How does an antibody hold a surface where greasy side chains lie among charged ones? Burying nonpolar groups is generally favorable, but covering a charge costs it the water around it. This site on a DUF6957 domain-containing protein from Pseudomonas posed that problem, with aromatic rings and leucines close to lysines, arginines and aspartates.

Target sequence: MLDDTGVPLNGSSEDVEVLKNHLLEKYPRKPFCLVEEWTIFRADVSHTDLEKIEKAGHEPLFVFAHKVVHDSRSRFQPGDWVRSSMAISFDGVMFETKNTVYALMGGGQERLANLKTIFSFF

Starting antibody Fv: VH: DVKLVESGGGLVKLGGSLKLSCAASGFTFDEDQLSWVRQTPEKRLELVAVILLGDFVKYYPDTVKGRFTISRDNAQNTLYLQMSSLKSEDTALYYCARLDDATPHLKHYWGQGTTLTVSS VL: DVVMTQTPLSLPVSLGDQASISCRSSQSLLTGIGLNNLHWYLQKPGQSPKLLIYKASNRSSGVPDRFSGSGSGTDFTLKISRVEAEDLGVYFCSQHKGFTFTFGGGTKLEIK

A model of the two together, with the target as the first chain:
Amino acid sequence: MLDDTGVPLNGSSEDVEVLKNHLLEKYPRKPFCLVEEWTIFRADVSHTDLEKIEKAGHEPLFVFAHKVVHDSRSRFQPGDWVRSSMAISFDGVMFETKNTVYALMGGGQERLANLKTIFSFF
Amino acid sequence: DVKLVESGGGLVKLGGSLKLSCAASGFTFDEDQLSWVRQTPEKRLELVAVILLGDFVKYYPDTVKGRFTISRDNAQNTLYLQMSSLKSEDTALYYCARLDDATPHLKHYWGQGTTLTVSS
Amino acid sequence: DVVMTQTPLSLPVSLGDQASISCRSSQSLLTGIGLNNLHWYLQKPGQSPKLLIYKASNRSSGVPDRFSGSGSGTDFTLKISRVEAEDLGVYFCSQHKGFTFTFGGGTKLEIK
Repeated sequence: MLDDTGVPLNGSSEDVEVLKNHLLEKYPRKPFCLVEEWTIFRADVSHTDLEKIEKAGHEPLFVFAHKVVHDSRSRFQPGDWVRSSMAISFDGVMFETKNTVYALMGGGQERLANLKTIFSFF
Repeated sequence: DVKLVESGGGLVKLGGSLKLSCAASGFTFDEDQLSWVRQTPEKRLELVAVILLGDFVKYYPDTVKGRFTISRDNAQNTLYLQMSSLKSEDTALYYCARLDDATPHLKHYWGQGTTLTVSS
Repeated sequence: DVVMTQTPLSLPVSLGDQASISCRSSQSLLTGIGLNNLHWYLQKPGQSPKLLIYKASNRSSGVPDRFSGSGSGTDFTLKISRVEAEDLGVYFCSQHKGFTFTFGGGTKLEIK
């Protein structure tokens, strides 16, 4: 049930050290993770469910990345894959969840899928 | 160290009700995927309830849907299973489990279980 | 639901033997990241299940290298190269698809 063709997106083209500095400045106390080869999953939910998600302070988005570049707390090693929890916010480069900010490097894509399909992808 | 400790099991008559609890330590409930899995006297393992994304998604197989309710209290770091209209086939050892695979460093945690016996 | 079929149900062995357990699923367990959501557990008498192998072929922490998992899609195998007394118990395969789990019927590894 995944969308056969993801919508191409572009993350940051900035150098790793520049991104680290930006993250440290904007999120000085929050763990962050630089990732490449990422996909944003937009959850296809009912209007009623979307309202519940937004009232809880979230967006119906998840990010999956095939390649961790750097994790500020060494929770993941370079080259690990990772799936985020549900987004609090996403500005096109910074994907923020409750416990982590994922900085999206290079190109990626967005796909629409229901929750069961999203949780089946990984 | 992650620990899950179940409690509340016992002997219950057909049609009765019982509430199981699972106290978690070594991690704080958040958006974790948490489950109740039972092991029948024949030693078969069956998922009976899942909760994830806070309490946004709850899943029950048809065998217990409408009779069992999963819930959690994040402030007390406790997972619950409310069971009603109990049948003899509900007799089992009930495990609380965290069966999460969002990273390559997958860790599954199971409690020791609490026994429910449904008598006629 | 995904149906997991595990064979054999009972596997009598002598210590030092090689053992092989098969698990088949009614649907492909291959994910979009190229890994299989197939896991193996050992349940020793009186204990809860313990994870041995995750994602078909990855040993959990502390699991000896005499345990190996293989397979992809619908057919999976757990092998023990030299069975030791501590390996006795019931082996389960499991899968998840989305947020649900199903389990094989179990294989009891026991001494002849």

HC and LC mark the antibody's heavy and light chains, numbered sequentially rather than by an antibody scheme. Every structure and every effect on binding described here was computed, not measured.

At the start, HC L52 and L53 lay against target F119, while LC CDR1 and HC CDR3 met around target W81. Each step mutated the best design so far and was compared with it.

In step 1, LC K55N appeared to have no real effect on predicted binding. The lysine in CDR2 had rested against target W81, whereas the shorter asparagine found no stable partner. That contact seemed dispensable, and the starting design was retained.

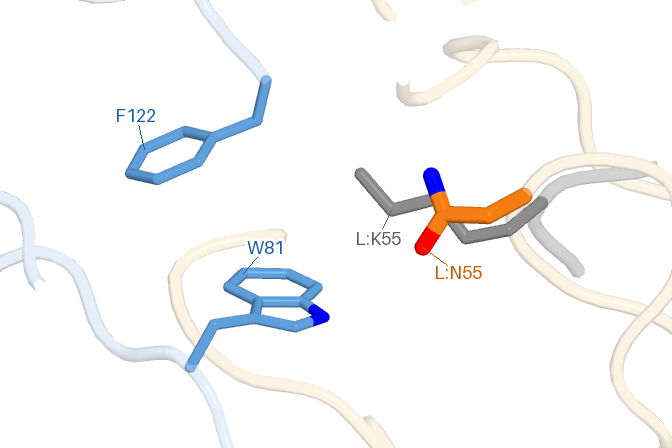
LC K55N near target W81 and F122, with the old side chain gray, the new one orange and target residues blue. These views use one predicted model apiece and draw its polar contacts as dashes; the description keeps to bonds found in a majority of the models.

In step 2, with HC D30Q + LC G32P adopted, the target was predicted to be held more tightly. HC Q30, in CDR1, still lay against target K98 but gave up the aspartate's salt bridge. In LC CDR1, the glycine's backbone hydrogen bond to target F121 gave way to packing by proline. Proline stiffens loops and stacks well on aromatic rings, which may have helped, though this step could not separate the mutations. Both were carried forward.

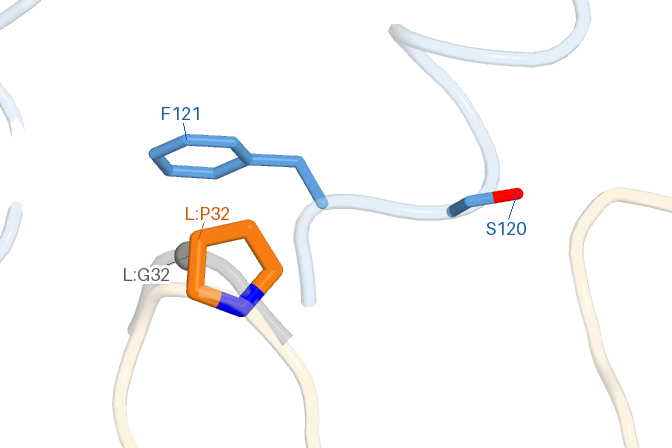
LC G32P beside target S120 and F121.

In step 3, HC A102I lowered the expected affinity. This CDR3 position made the same backbone hydrogen bond to target R83 with either residue, so the larger side chain added no contact of its own. Meanwhile, LC I33 lost touch with target W81, suggesting that the branched bulk disturbed neighboring packing. Alanine stayed.

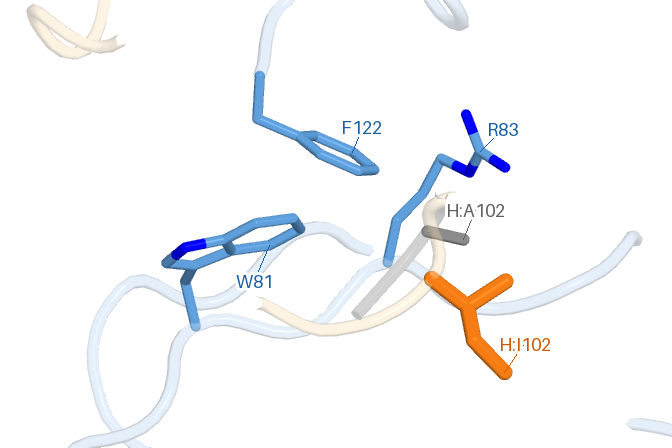
HC A102I among target W81, R83 and F122.

In step 4, HC E31D + HC T103S + LC F99W appeared to improve modelled binding. Both HC mutations weakened contacts: D31 lacked the glutamate's hydrogen bond to target H58, and S103 only grazed target W81 where threonine had leaned on target F76. In LC CDR3, tryptophan kept the phenylalanine's contacts with target K116 and F119 and also reached L115. A broader ring on this largely nonpolar helical patch was a plausible, but not isolated, source of the gain. All three joined the best design so far.

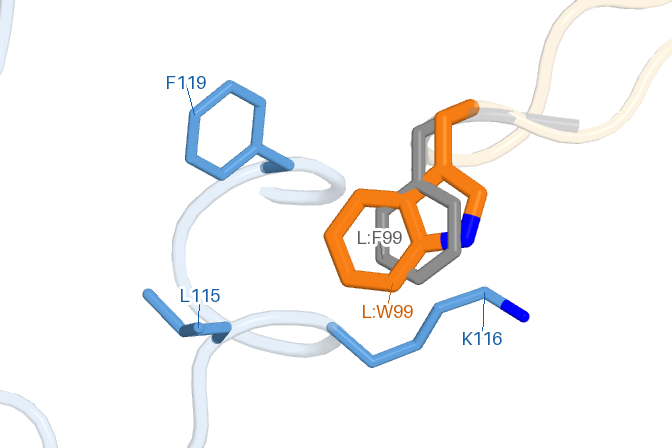
LC F99W against target L115, K116 and F119.

In step 5, under HC V57Y + LC W99K, the computed hold on the target was far weaker. The tyrosine in HC CDR2 settled onto target L115 and F119, where valine had only brushed L115. LC K99, however, kept only F119 of the tryptophan's partners and brought a positive charge close to target R83. Repulsion and lost aromatic packing offered a likely explanation, although the tyrosine could not be cleared. Neither was kept.

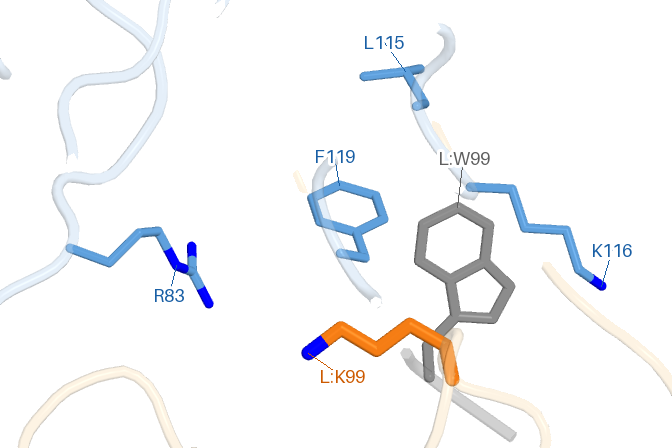
LC W99K with target R83, L115, K116 and F119.

In step 6, HC F56L raised the expected affinity. Leucine in CDR2 preserved the contacts with target D49, K52 and I53 but no longer reached L115, while nearby HC L53 gained packing on target M86. A smaller hydrophobic side chain may have let the loop seat better. As a lone mutation, it could be credited directly, and it was carried forward.

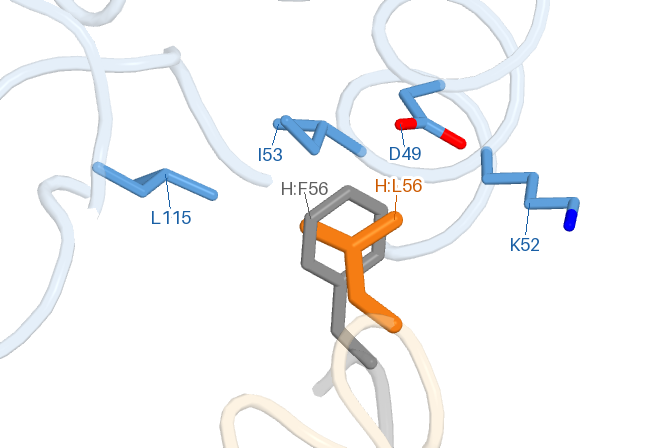
HC F56L beside target D49, K52, I53 and L115.

In step 7, HC S103V + LC I33F + LC N37W appeared to impair predicted binding. HC V103 picked up target F76 and V82, and LC W37 added packing on target F122 while keeping the hydrogen bond to its backbone. But LC I33 had nestled among target F64, H66, W81, F121 and F122, and phenylalanine retained only H66 and F121. HC H105 also lost its hydrogen bond to target D80. A rigid ring may have fitted this aromatic cluster poorly, though the cause was not isolated. The set was dropped.

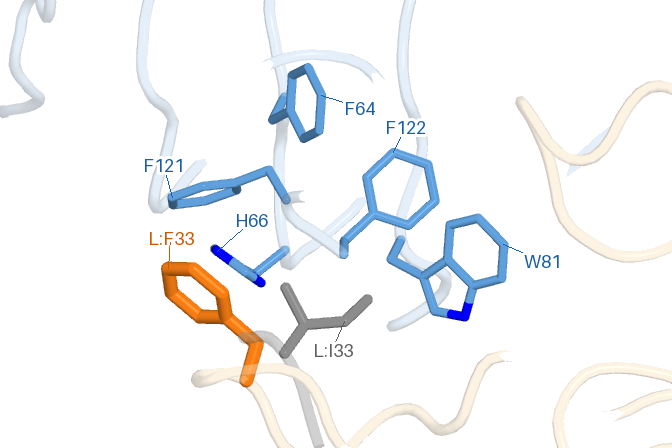
LC I33F among target F64, H66, W81, F121 and F122.

In step 8, with LC G98A in place, the target was predicted to be held about equally tightly. The CDR3 glycine had skimmed target F119 and S120, and alanine's methyl group now rested on F119. Elsewhere, LC K55 gained a hydrogen bond to the backbone of target F122, and HC L56 lost target K52. There was evidently room for a methyl but no clear reward, so glycine remained.

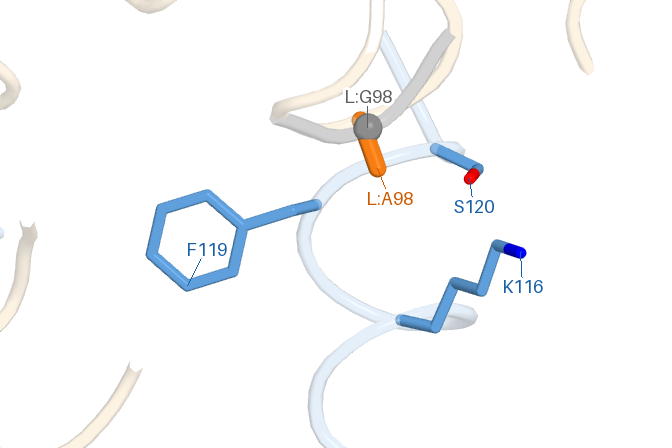
LC G98A near target K116, F119 and S120.

In step 9, HC T28I + LC G98A left the expected affinity essentially where it was. The HC CDR1 threonine had scarcely reached target K98. Isoleucine lay against target N99 instead, and HC Q30 lost a hydrogen bond it had been making to target K98. LC A98 again met target F119. Extra nonpolar bulk at this polar edge seemed to offer little, and the pair was not adopted.

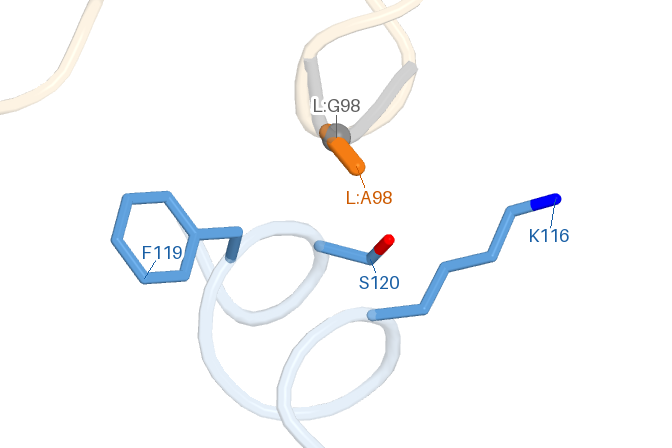
LC G98A, from the pairing with HC T28I, near target K116, F119 and S120.

In step 10, HC Q30D + LC L35N + LC G98A appeared to make little difference to modelled binding. HC D30 replaced a hydrogen bond to target K98 with a salt bridge, and LC A98 touched target F119 as before. In LC CDR1, asparagine made only glancing contact with target W81 and F122, where leucine had sat against W81. Either that packing mattered little or the changes offset one another. The best design so far stood.

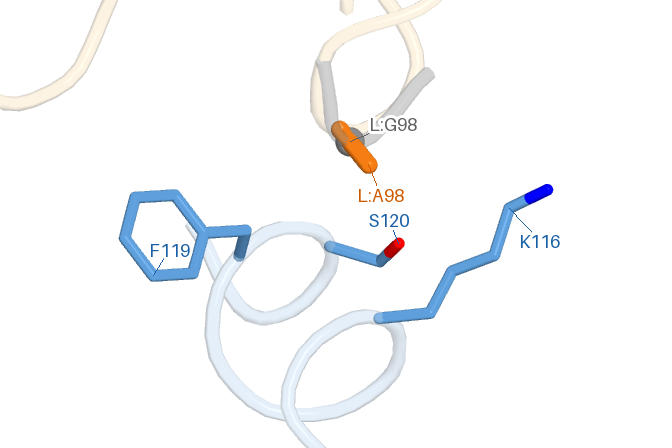
LC G98A, combined with HC Q30D + LC L35N, beside target K116, F119 and S120.

In step 11, under HC T28S + HC L56R, the target was predicted to be held more weakly. HC S28 gave up only a faint contact with target K98. HC R56 lost the leucine's packing on target D49, K52 and I53, merely brushing I53, A56 and H58, and HC L53 lost target M86. The long, charged arginine was the likelier cause, as it formed no salt bridge with target D49 to repay the lost packing. Both were discarded.

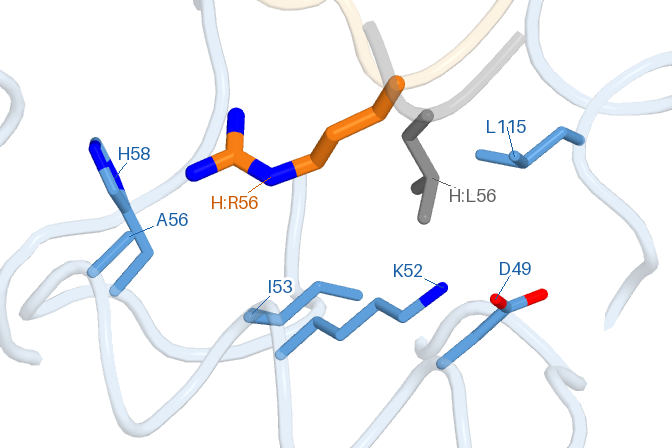
HC L56R with target D49, K52, I53, A56, H58 and L115.

In step 12, HC T28R + HC L56F + LC I33L reduced the expected affinity. HC R28 found no lasting partner. HC F56 regained target L115 but lost K52, and LC L33 kept the isoleucine's contacts except for target F121. The result agreed with the preference for leucine seen in step 6, so it could not show whether LC I33L did harm of its own. None was retained.

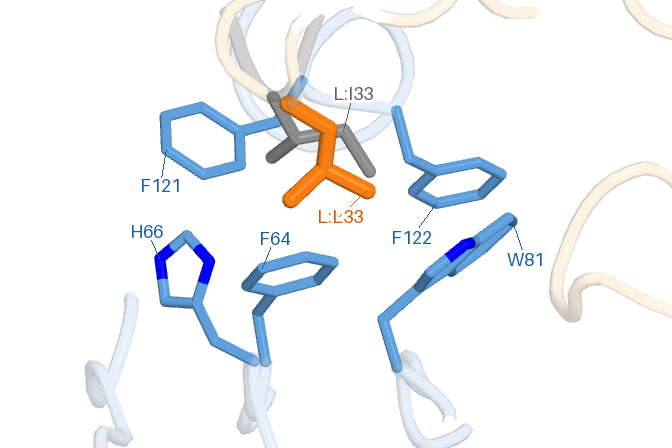
LC I33L among target F64, H66, W81, F121 and F122.

In step 13, LC P32L appeared to impair computed binding. Leucine left target F121 for L2 and F122. Contacts also shifted in HC CDR3, where some were gained but A102, P104 and H105 lost packing on target F122, F76 and D80, respectively. This lone mutation suggested that proline's compact, constrained ring mattered more than hydrophobicity alone. Proline stayed.

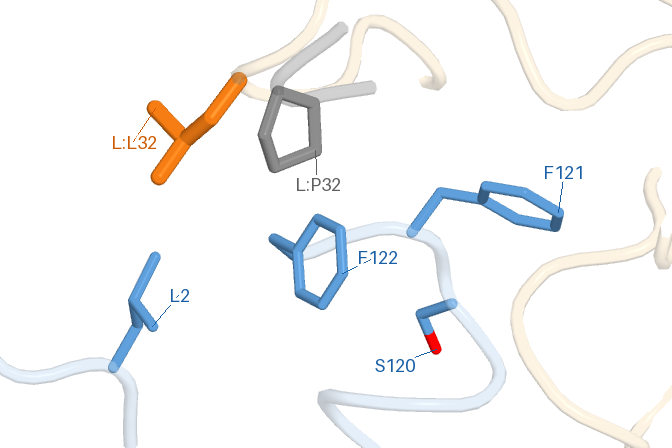
LC P32L near target L2, S120, F121 and F122.

In step 14, with HC Q30D alone, the target was predicted to be held about as tightly as before. The salt bridge to target K98 returned in place of the glutamine's hydrogen bond, and HC L56 lost target K52. Solvent-exposed ion pairs often add little, which may explain the tie. Glutamine was kept, but this result pointed to LC G32P as the likelier source of the gain in step 2.

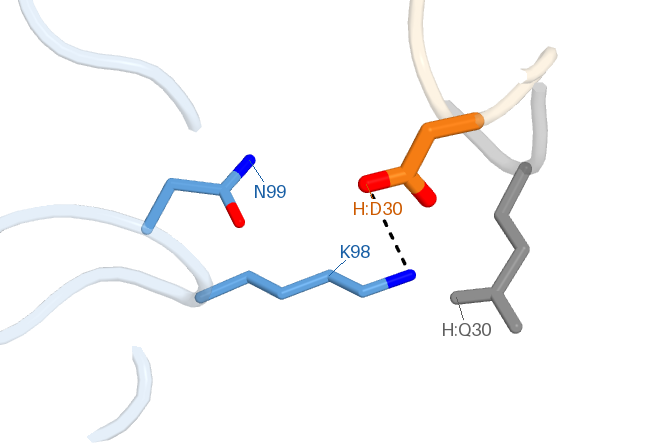
HC Q30D beside target K98 and N99.

The best design overall was the one reached in step 6, carrying HC D30Q + E31D + F56L + T103S and LC G32P + F99W. Its predicted binding was far better than that of the start, and its interface was modelled with confidence.

Final sequence: VH: DVKLVESGGGLVKLGGSLKLSCAASGFTFQDDQLSWVRQTPEKRLELVAVILLGDLVKYYPDTVKGRFTISRDNAQNTLYLQMSSLKSEDTALYYCARLDDASPHLKHYWGQGTTLTVSS VL: DVVMTQTPLSLPVSLGDQASISCRSSQSLLTPIGLNNLHWYLQKPGQSPKLLIYKASNRSSGVPDRFSGSGSGTDFTLKISRVEAEDLGVYFCSQHKGWTFTFGGGTKLEIK

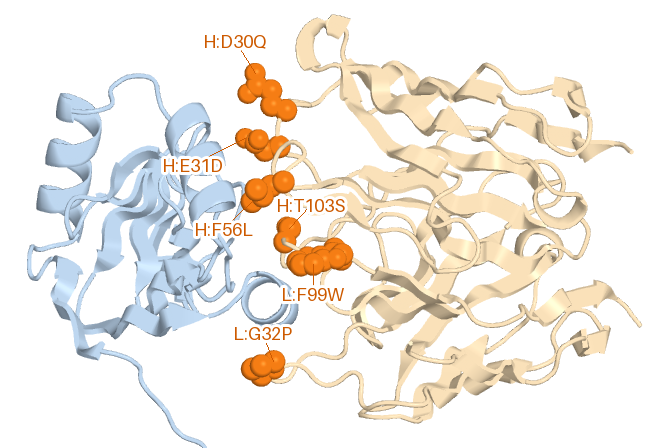
The whole final complex, with the target pale blue, the antibody pale orange and side chains that differ from the start as orange spheres.

For this target, the predictions favored closely fitted, uncharged side chains on three patches. Around target L115, K116 and F119, they favored a broad aromatic at LC 99, alongside the unvaried leucines HC L52 and L53. Against target D49, K52 and I53, they favored leucine over phenylalanine at HC 56. At the cluster around target W81, F121 and F122, they favored proline at LC 32, isoleucine at LC 33 and a small residue at HC 102. HC P104 and H105 on target D80, and LC N37 on the backbone of target F122, completed the interface.

The edges were more forgiving, accepting glutamine or aspartate at HC 30, lysine or asparagine at LC 55, and glycine or alanine at LC 98. The predictions argued against extra bulk at HC 102 and LC 32 and, on evidence from combined mutations, against a ring at LC 33 or a positive charge at HC 56 or LC 99.